The binder covers a largely helical surface of a bacterial DUF7768 domain-containing protein, where nonpolar side chains lie among charged and polar ones. It is a minibinder of 91 residues, with three helices facing the target.

Target sequence: MEQLKVVYVAHPLRGNVQENIKRVTTICKDIADEGKVIPLSPIHAFGFMSAEGDQTQVMQYCLNLLNRANELWVFGNWRWSEGCRMEVDYALQNNIPIRYVE

Starting binder sequence: NEEEEEEEEEMRELKEYIKSMKKFYKSAAKLFKDNPLISAVYSDLHEDLAEFYDEVDENDDISFEDAEEKLRDILDDAFDKSREVIKEMRQ

The predicted pose of the binder on its target:
């Protein structure tokens, strides 16, 4: 059985939340259709967690999930996304390969 | 009128955004405790955002445009600092 790499899909969420969710869903579908890697989206994985109150736990979950992935792929206008910036910093610190997708 | 109501709503949303960012970076500093240099950048950013939130909240004379520009400057400066720290670590 072929072993596929797991790719953590980092995408901005804050701002136009509905449009951002649609964009990252399309991205994940396109990745899955190519069949070369496993897309792992924290937006879809943790959508059941409350957006209210202290976000430390969901942030901790995201970084721990990223640490288990083989690569980080970064989409969208990530430089203005606090979540994406934190994930990029973590990946650089921990030598997780990063792909910046335009 | 509707234009004044829209600007007041934009300012309220901006204040909530600054408050949210302030809380985010307080948490991020804790999560990065094993890298003191990056944790310090996040902690400093939290303090800068807290001070800026108070300034915007207490001063009715700040326009939405000026507040948004200052927020971007604060965030861009911190982004440059975090990239500088990471570059030095990788040398």
């Amino acid at each position: 059985m072929e072993q596929l790499k797991v790719v953590y899909v980092a995408h901005p969420l804050r701002g136009n939340v509905q449009e951002n969710i649609k964009r990252v869903t399309t991205i994940c579908k396109d990745i899955a259709d190519e069949g070369k890697v496993i897309p792992l989206s924290p937006i879809h994985a943790f959508g059941f967690m409350s957006a209210e109150g202290d976000q430390t736990q969901v942030m901790q979950y995201c970084l721990n999930l990223l640490n288990r992935a083989n690569e980080l792929w970064v989409f969208g206008n990530w430089r203005w996304s606090e979540g994406c910036r934190m994930e990029v910093d973590y990946a650089l610190q921990n030598n997780i390969p990063i792909r910046y997708v335009e | 009128n509707e234009e004044e109501e829209e600007e007041e709503e934009e300012m309220r949303e901006l204040k909530e955004y600054i408050k949210s960012m302030k809380k985010f970076y307080k948490s991020a500093a804790k999560l990065f405790k094993d890298n003191p240099l990056i944790s310090a950048v996040y902690s400093d950013l939290h303090e800068d955002l807290a001070e800026f939130y108070d300034e915007v909240d207490e001063n009715d004379d700040i326009s939405f445009e000026d507040a948004e520009e200052k927020l971007r400057d604060i965030l861009d400066d911190a982004f440059d600092k975090s990239r500088e720290v990471i570059k030095e670590m990788r040398q």

Every structure and outcome here is a computed prediction, and none has been confirmed by experiment. Each round alters the working design, meaning the best binder so far, and is compared with it.

What does F32Y do in the binder's first helix? It is expected to hurt badly. Phenylalanine rests against the target's L63, M86 and Y90. Tyrosine gains a hydrogen bond to the M86 backbone but loses Y90, which suggests that a hydroxyl fits poorly in this nonpolar patch. F32 stays.

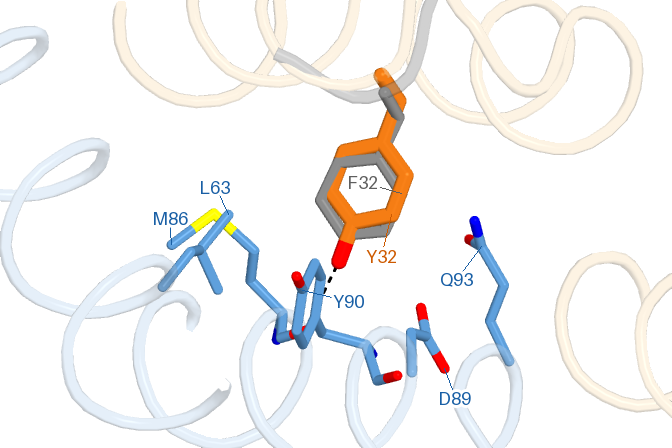
F32Y near target L63, M86 and Y90, with the old side chain in gray, the new one in orange and target residues in blue. Only one of the repeated predictions is pictured each time, with dashes for its possible hydrogen bonds; a bond that most other predictions lack is treated as absent in the text.

How does the binder fare with Y42L/F79L, in its second and third helices? The pair is expected to hurt severely and is dropped. Y42 had hydrogen-bonded to target D89, while F79 lay against target W78, R79 and R85. Leucine cannot make that side-chain bond and offers no ring, but the variant has no reliable predicted placement, so neither swap can be singled out.

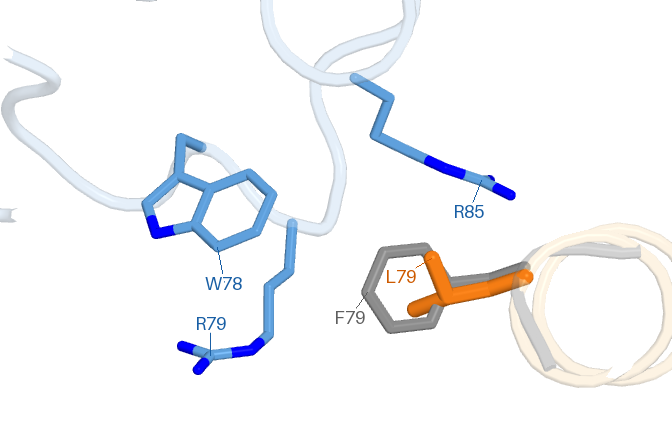
F79L laid onto the earlier pose, near target W78, R79 and R85.

What happens when F32Y is joined by a third-helix swap, as F32Y/R90K? Again the change is expected to hurt greatly. Lysine keeps arginine's hydrogen bond to the target's L92 backbone and adds one to N95. However, Y32 once more lacks contact with target Y90, and binder L31 slips off target Q60 and L63. Given the first round, tyrosine is the likelier cause. Neither swap is kept.

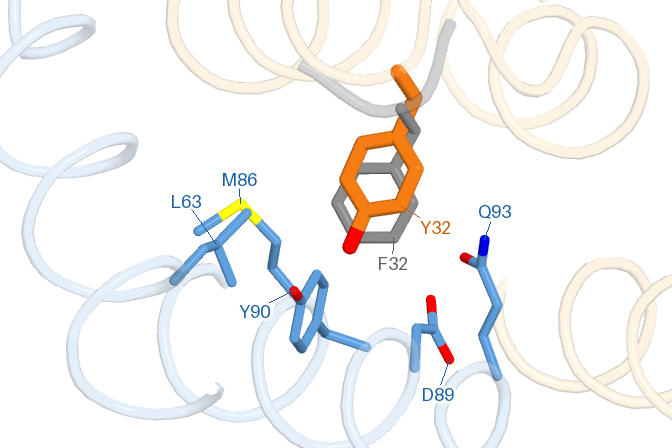
F32Y near target L63, M86 and Y90.

What comes of A78S in the third helix? This swap is expected to help, and it enters the working design. Alanine only grazes target R85, whereas serine hydrogen-bonds to it through both backbone and side chain. Nearby, binder D76 and D80 form salt bridges with target R79. A small polar group seems to settle this helix against the arginines.

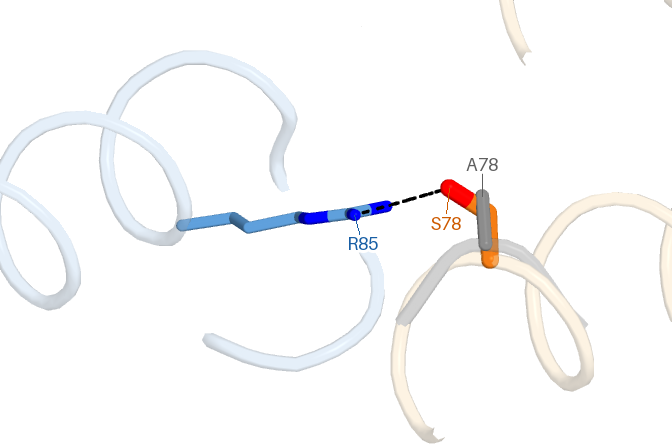
A78S beside target R85.

And S78T, at the same position? Threonine is expected to hurt a great deal. It retains a hydroxyl, yet the hydrogen bonds from this position to target R85 vanish, as do the salt bridges to target R79. Its extra methyl group may prevent the close approach that serine allows. S78 remains.

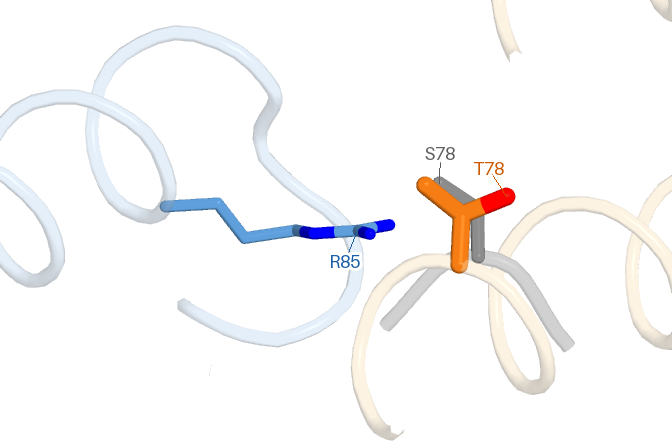
S78T beside target R85.

How does F24W play out in the first helix? It is expected to make little difference. Tryptophan preserves phenylalanine's contacts with target M59, E82, G83 and M86, reaches Q55 and hydrogen-bonds to the E82 backbone. Meanwhile, binder D76 loses its salt bridge to target R79. The site appears to have room for either ring, and F24 is retained.

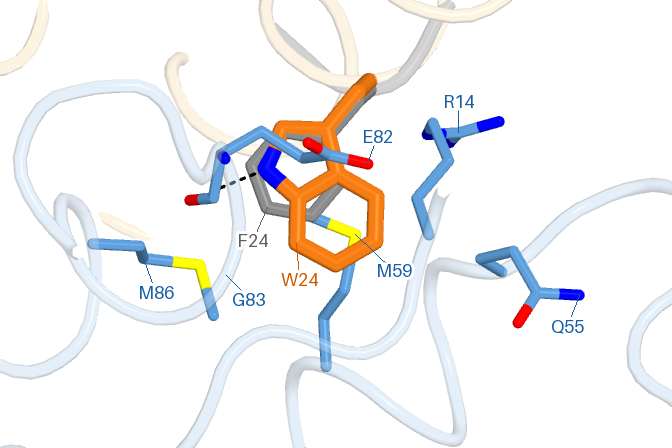
F24W among target Q55, M59, E82, G83 and M86.

What is the effect of Y42H in the second helix? It is expected to hurt sharply, so Y42 stays. Histidine still hydrogen-bonds to target D89 and also touches M86, while elsewhere binder S27 lets go of target T56 and binder D76 of target W80. The shorter side chain may shift the binder, but the local contacts do not explain so large a loss.

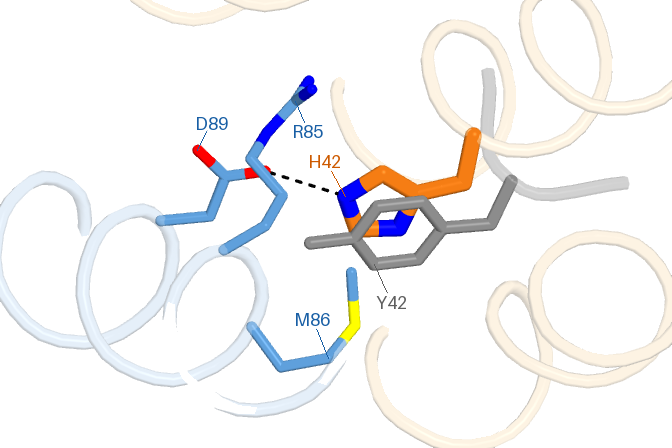
Y42H near target R85, M86 and D89.

Where does S82V, in the third helix, leave the design? No real change is expected. Serine lies at the fringe of target R85 and D89. Valine presses against D89, but binder I86 loses its own contact there, so the result looks like an even trade. The working design keeps S82.

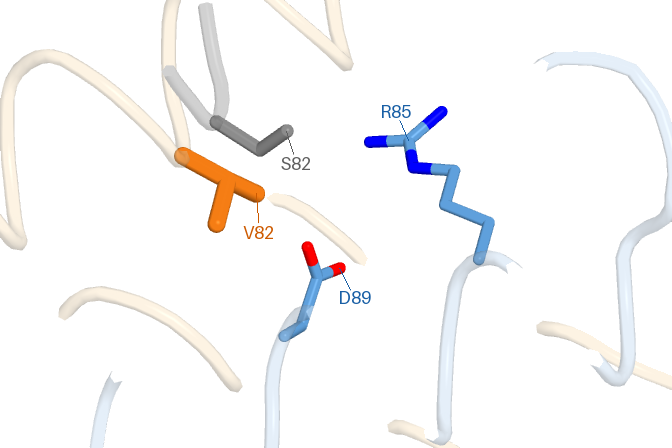
S82V near target R85 and D89.

What follows from R72D/R90K, at opposite ends of the third helix? Together they are expected to help, and both are carried forward. R72 merely leaned on target W80, whereas D72 hydrogen-bonds to it and forms a salt bridge with target R79. Binder L14, Y17 and M21 also close around W80. At the other end, R90 had by now little contact with the target, and K90 hydrogen-bonds to N95 and the L92 backbone. An acid beside the target's arginine makes electrostatic sense, though each swap's share is unknown.

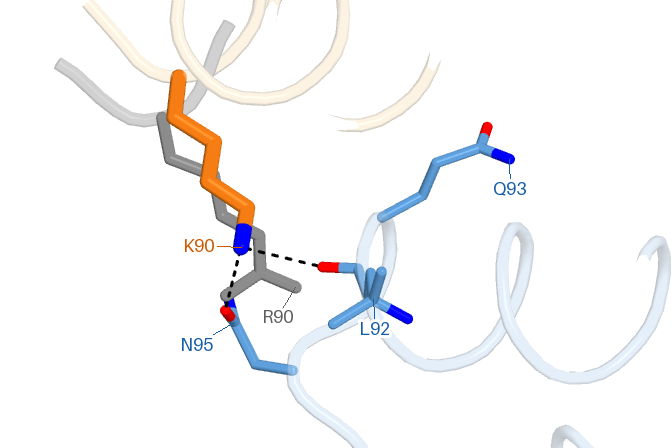
R90K near target L92, Q93 and N95, with the old binder laid onto the new pose.

How do the first and third helices respond to Y25E/L75Q? The combination is expected to hurt and is set aside. Y25 lay against target E82 and R85, but glutamate scarcely reaches E82, which shares its charge. Q75 still touches target W80, as leucine did, although binder L14 and Y17 lose their hold on that ring. Either swap could be responsible, since both replace a packing side chain with a more polar one.

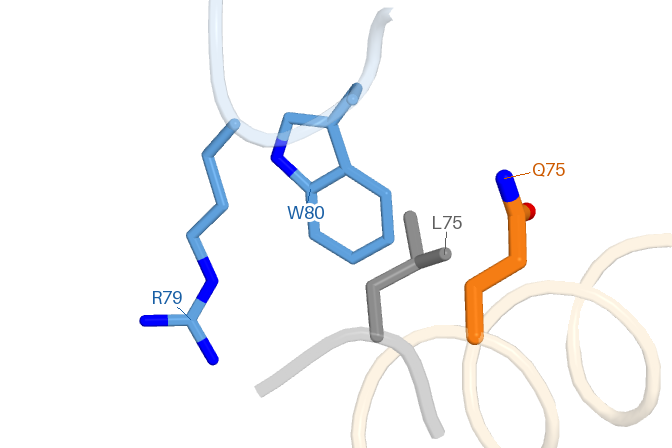
L75Q near target R79 and W80.

What about F24K/L75V, in those same helices? These swaps are expected to hurt heavily. Lysine gives up the ring's contacts with target M59, G83 and M86, keeps only E82, and brings a positive charge close to target R14. Valine, shorter than leucine, no longer reaches target W80. Lost packing and repulsion may both contribute, and neither swap is adopted.

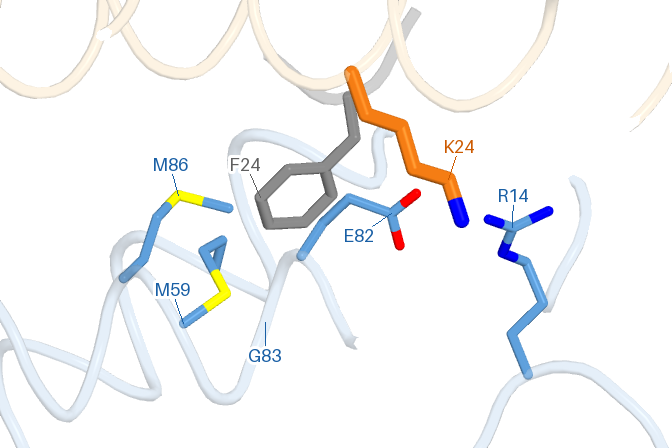
F24K among target R14, M59, E82, G83 and M86.

What does S20A/F79M bring to the first and third helices? The expected effect is roughly neutral. Alanine settles against target R14, which serine only brushed. Methionine keeps phenylalanine's contacts with target W78 and R85 and picks up R79, but leaves V88 and L92. A flexible nonpolar chain seems tolerable here, at least alongside A20. The working design is unchanged.

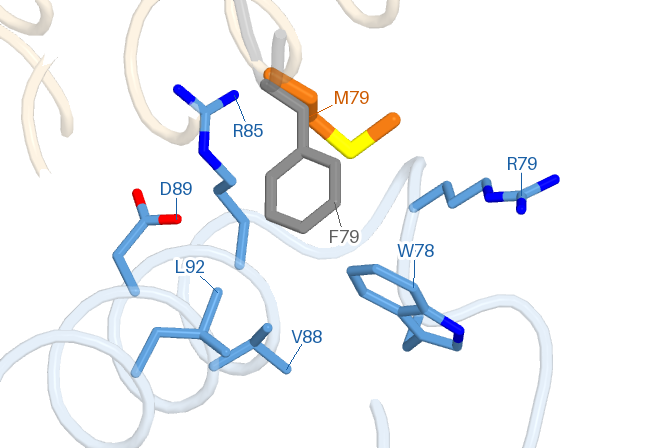
F79M near target W78, R79, R85, V88 and L92.

What results from Y17N/L31F, both in the first helix? The pair is expected to help and joins the working design. Asparagine exchanges tyrosine's packing against target R14 and W80, and its bond to the W80 backbone, for a hydrogen bond to R14. Leucine touched target M59 and Q60, while phenylalanine extends to T56 and L63 as well. Fuller coverage of that helix is a plausible reason, but neither swap is tested alone.

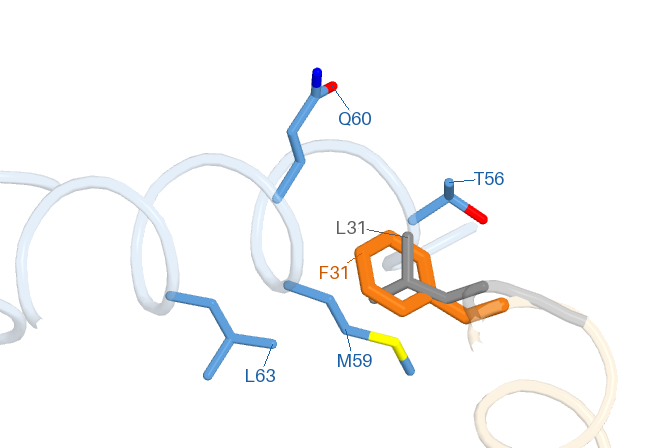
L31F near target T56, M59, Q60 and L63.

How does F31M/K90H compare, in the first and third helices? It is expected to leave things about level. Methionine holds on to target T56, M59 and Q60, trading L63 for M86. Histidine gives up lysine's bonds to target L92 and N95 for one to the Q93 backbone. Both sites seem to accept alternative contacts, and F31 and K90 stay.

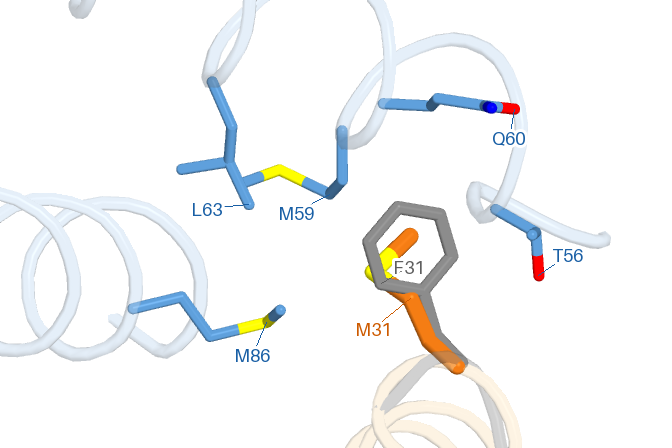
F31M near target T56, M59, Q60, L63 and M86.

What is the outcome of N35K/F79H, in a loop and the third helix? Little change is expected, and the pair is not kept. Lysine loses asparagine's hydrogen bond to target Q93. Histidine retains target W78 but drops phenylalanine's contacts with R85, V88 and L92. Binder M89 does gain contact with target Q93, yet the contacts do not really account for these losses costing so little.

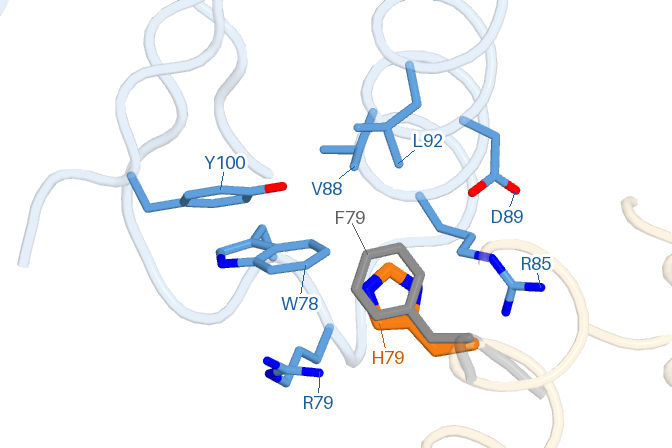
F79H near target W78, R85, V88 and L92.

What happens with F31W/D72H in the first and third helices? This pairing is expected to hurt. Tryptophan hydrogen-bonds to target T56 and reaches Q55 and M86, but leaves Q60 and L63. Histidine still touches target W80, though without aspartate's hydrogen bond to it or the salt bridge to target R79. Binder L14, M21 and E68 also come away from W80. That loosened cluster may be the cause, though the bulkier ring cannot be excluded. Both swaps are discarded.

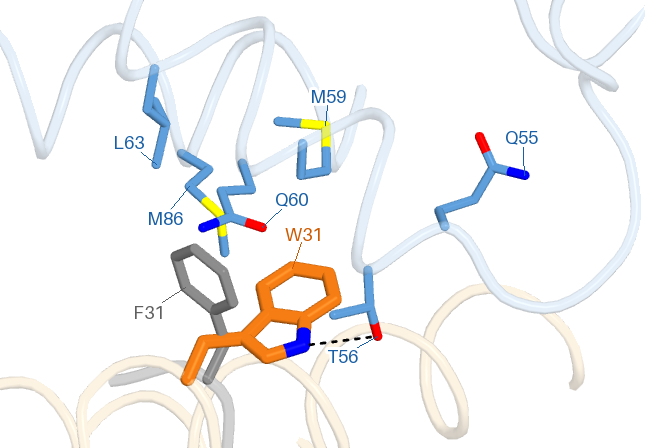
F31W near target Q55, T56, M59, Q60, L63 and M86.

How does E68I/L75A affect the third helix? It is expected to hurt, so the working design stands. Isoleucine lies against target W80 just as glutamate did, but alanine loses leucine's contact with that ring. The missing packing is the more obvious explanation, although L75 is never changed on its own.

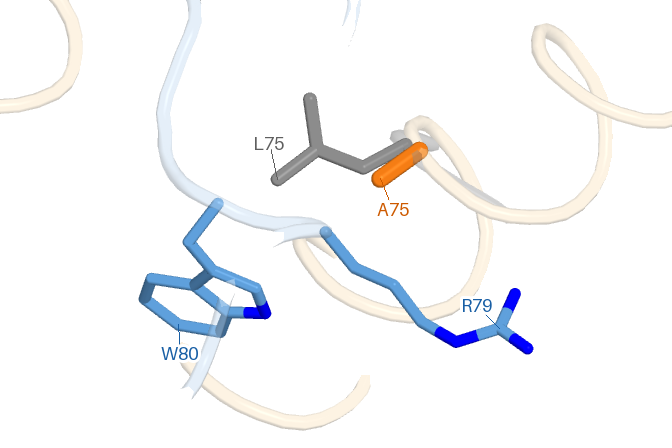
L75A near target R79 and W80.

What does Y25R do in the first helix? Arginine is expected to hurt drastically, and Y25 is kept. Tyrosine spans target E82 and R85, whereas the variant cannot be placed on the target with any certainty. With the earlier Y25E round, this hints that an uncharged ring suits this mixed-charge spot better than either charge does.

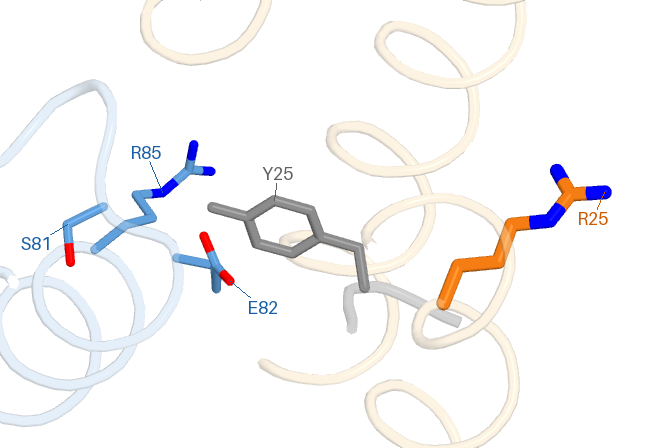
Y25R laid onto the earlier pose, near target S81, E82 and R85.

The best design overall carries Y17N/L31F/R72D/A78S/R90K. It is predicted to be far better than the start, and its interface is modelled with confidence.

Final binder sequence: NEEEEEEEEEMRELKENIKSMKKFYKSAAKFFKDNPLISAVYSDLHEDLAEFYDEVDENDDISFEDAEEKLDDILDDSFDKSREVIKEMKQ

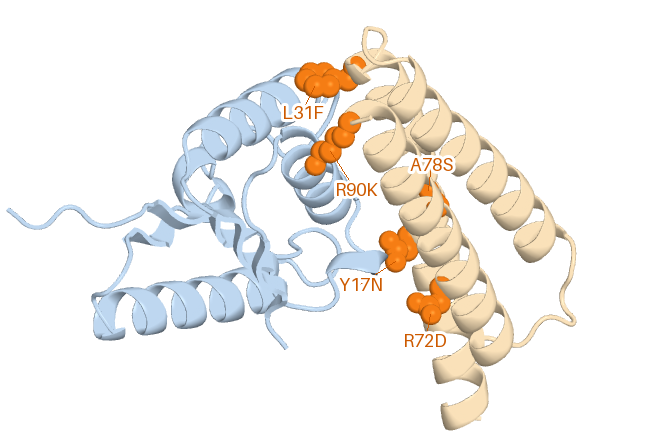
The whole final complex, with the target in pale blue, the binder in pale orange and the side chains that differ from the start as orange spheres.

The predictions favor a binder that covers the target's M59, L63 and M86 with large nonpolar side chains. Phenylalanine serves at binder positions 24, 31 and 32, with tryptophan tolerated at 24 and methionine apparently so at 31. Target W80 is best surrounded by side chains such as binder L14, M21, L71 and L75.

The polar part of the site favors aspartates at binder positions 72 and 76 facing target R79, serine at 78 against target R85, tyrosine at 25 across target E82 and R85, and tyrosine at 42 bonding to target D89. At the edges, binder N17 meets target R14 and binder K90 meets target L92 and N95, though both arrived with partner swaps. Binder positions 20, 35, 79, 82 and 90 appear to allow some variety.

The clearest things to avoid in the binder, by these predictions, are tyrosine at 32, threonine at 78, histidine at 42 and arginine at 25. Paired swaps also caution against lysine at 24, glutamate at 25, losing the acid at 72, and a shorter or polar side chain at 75.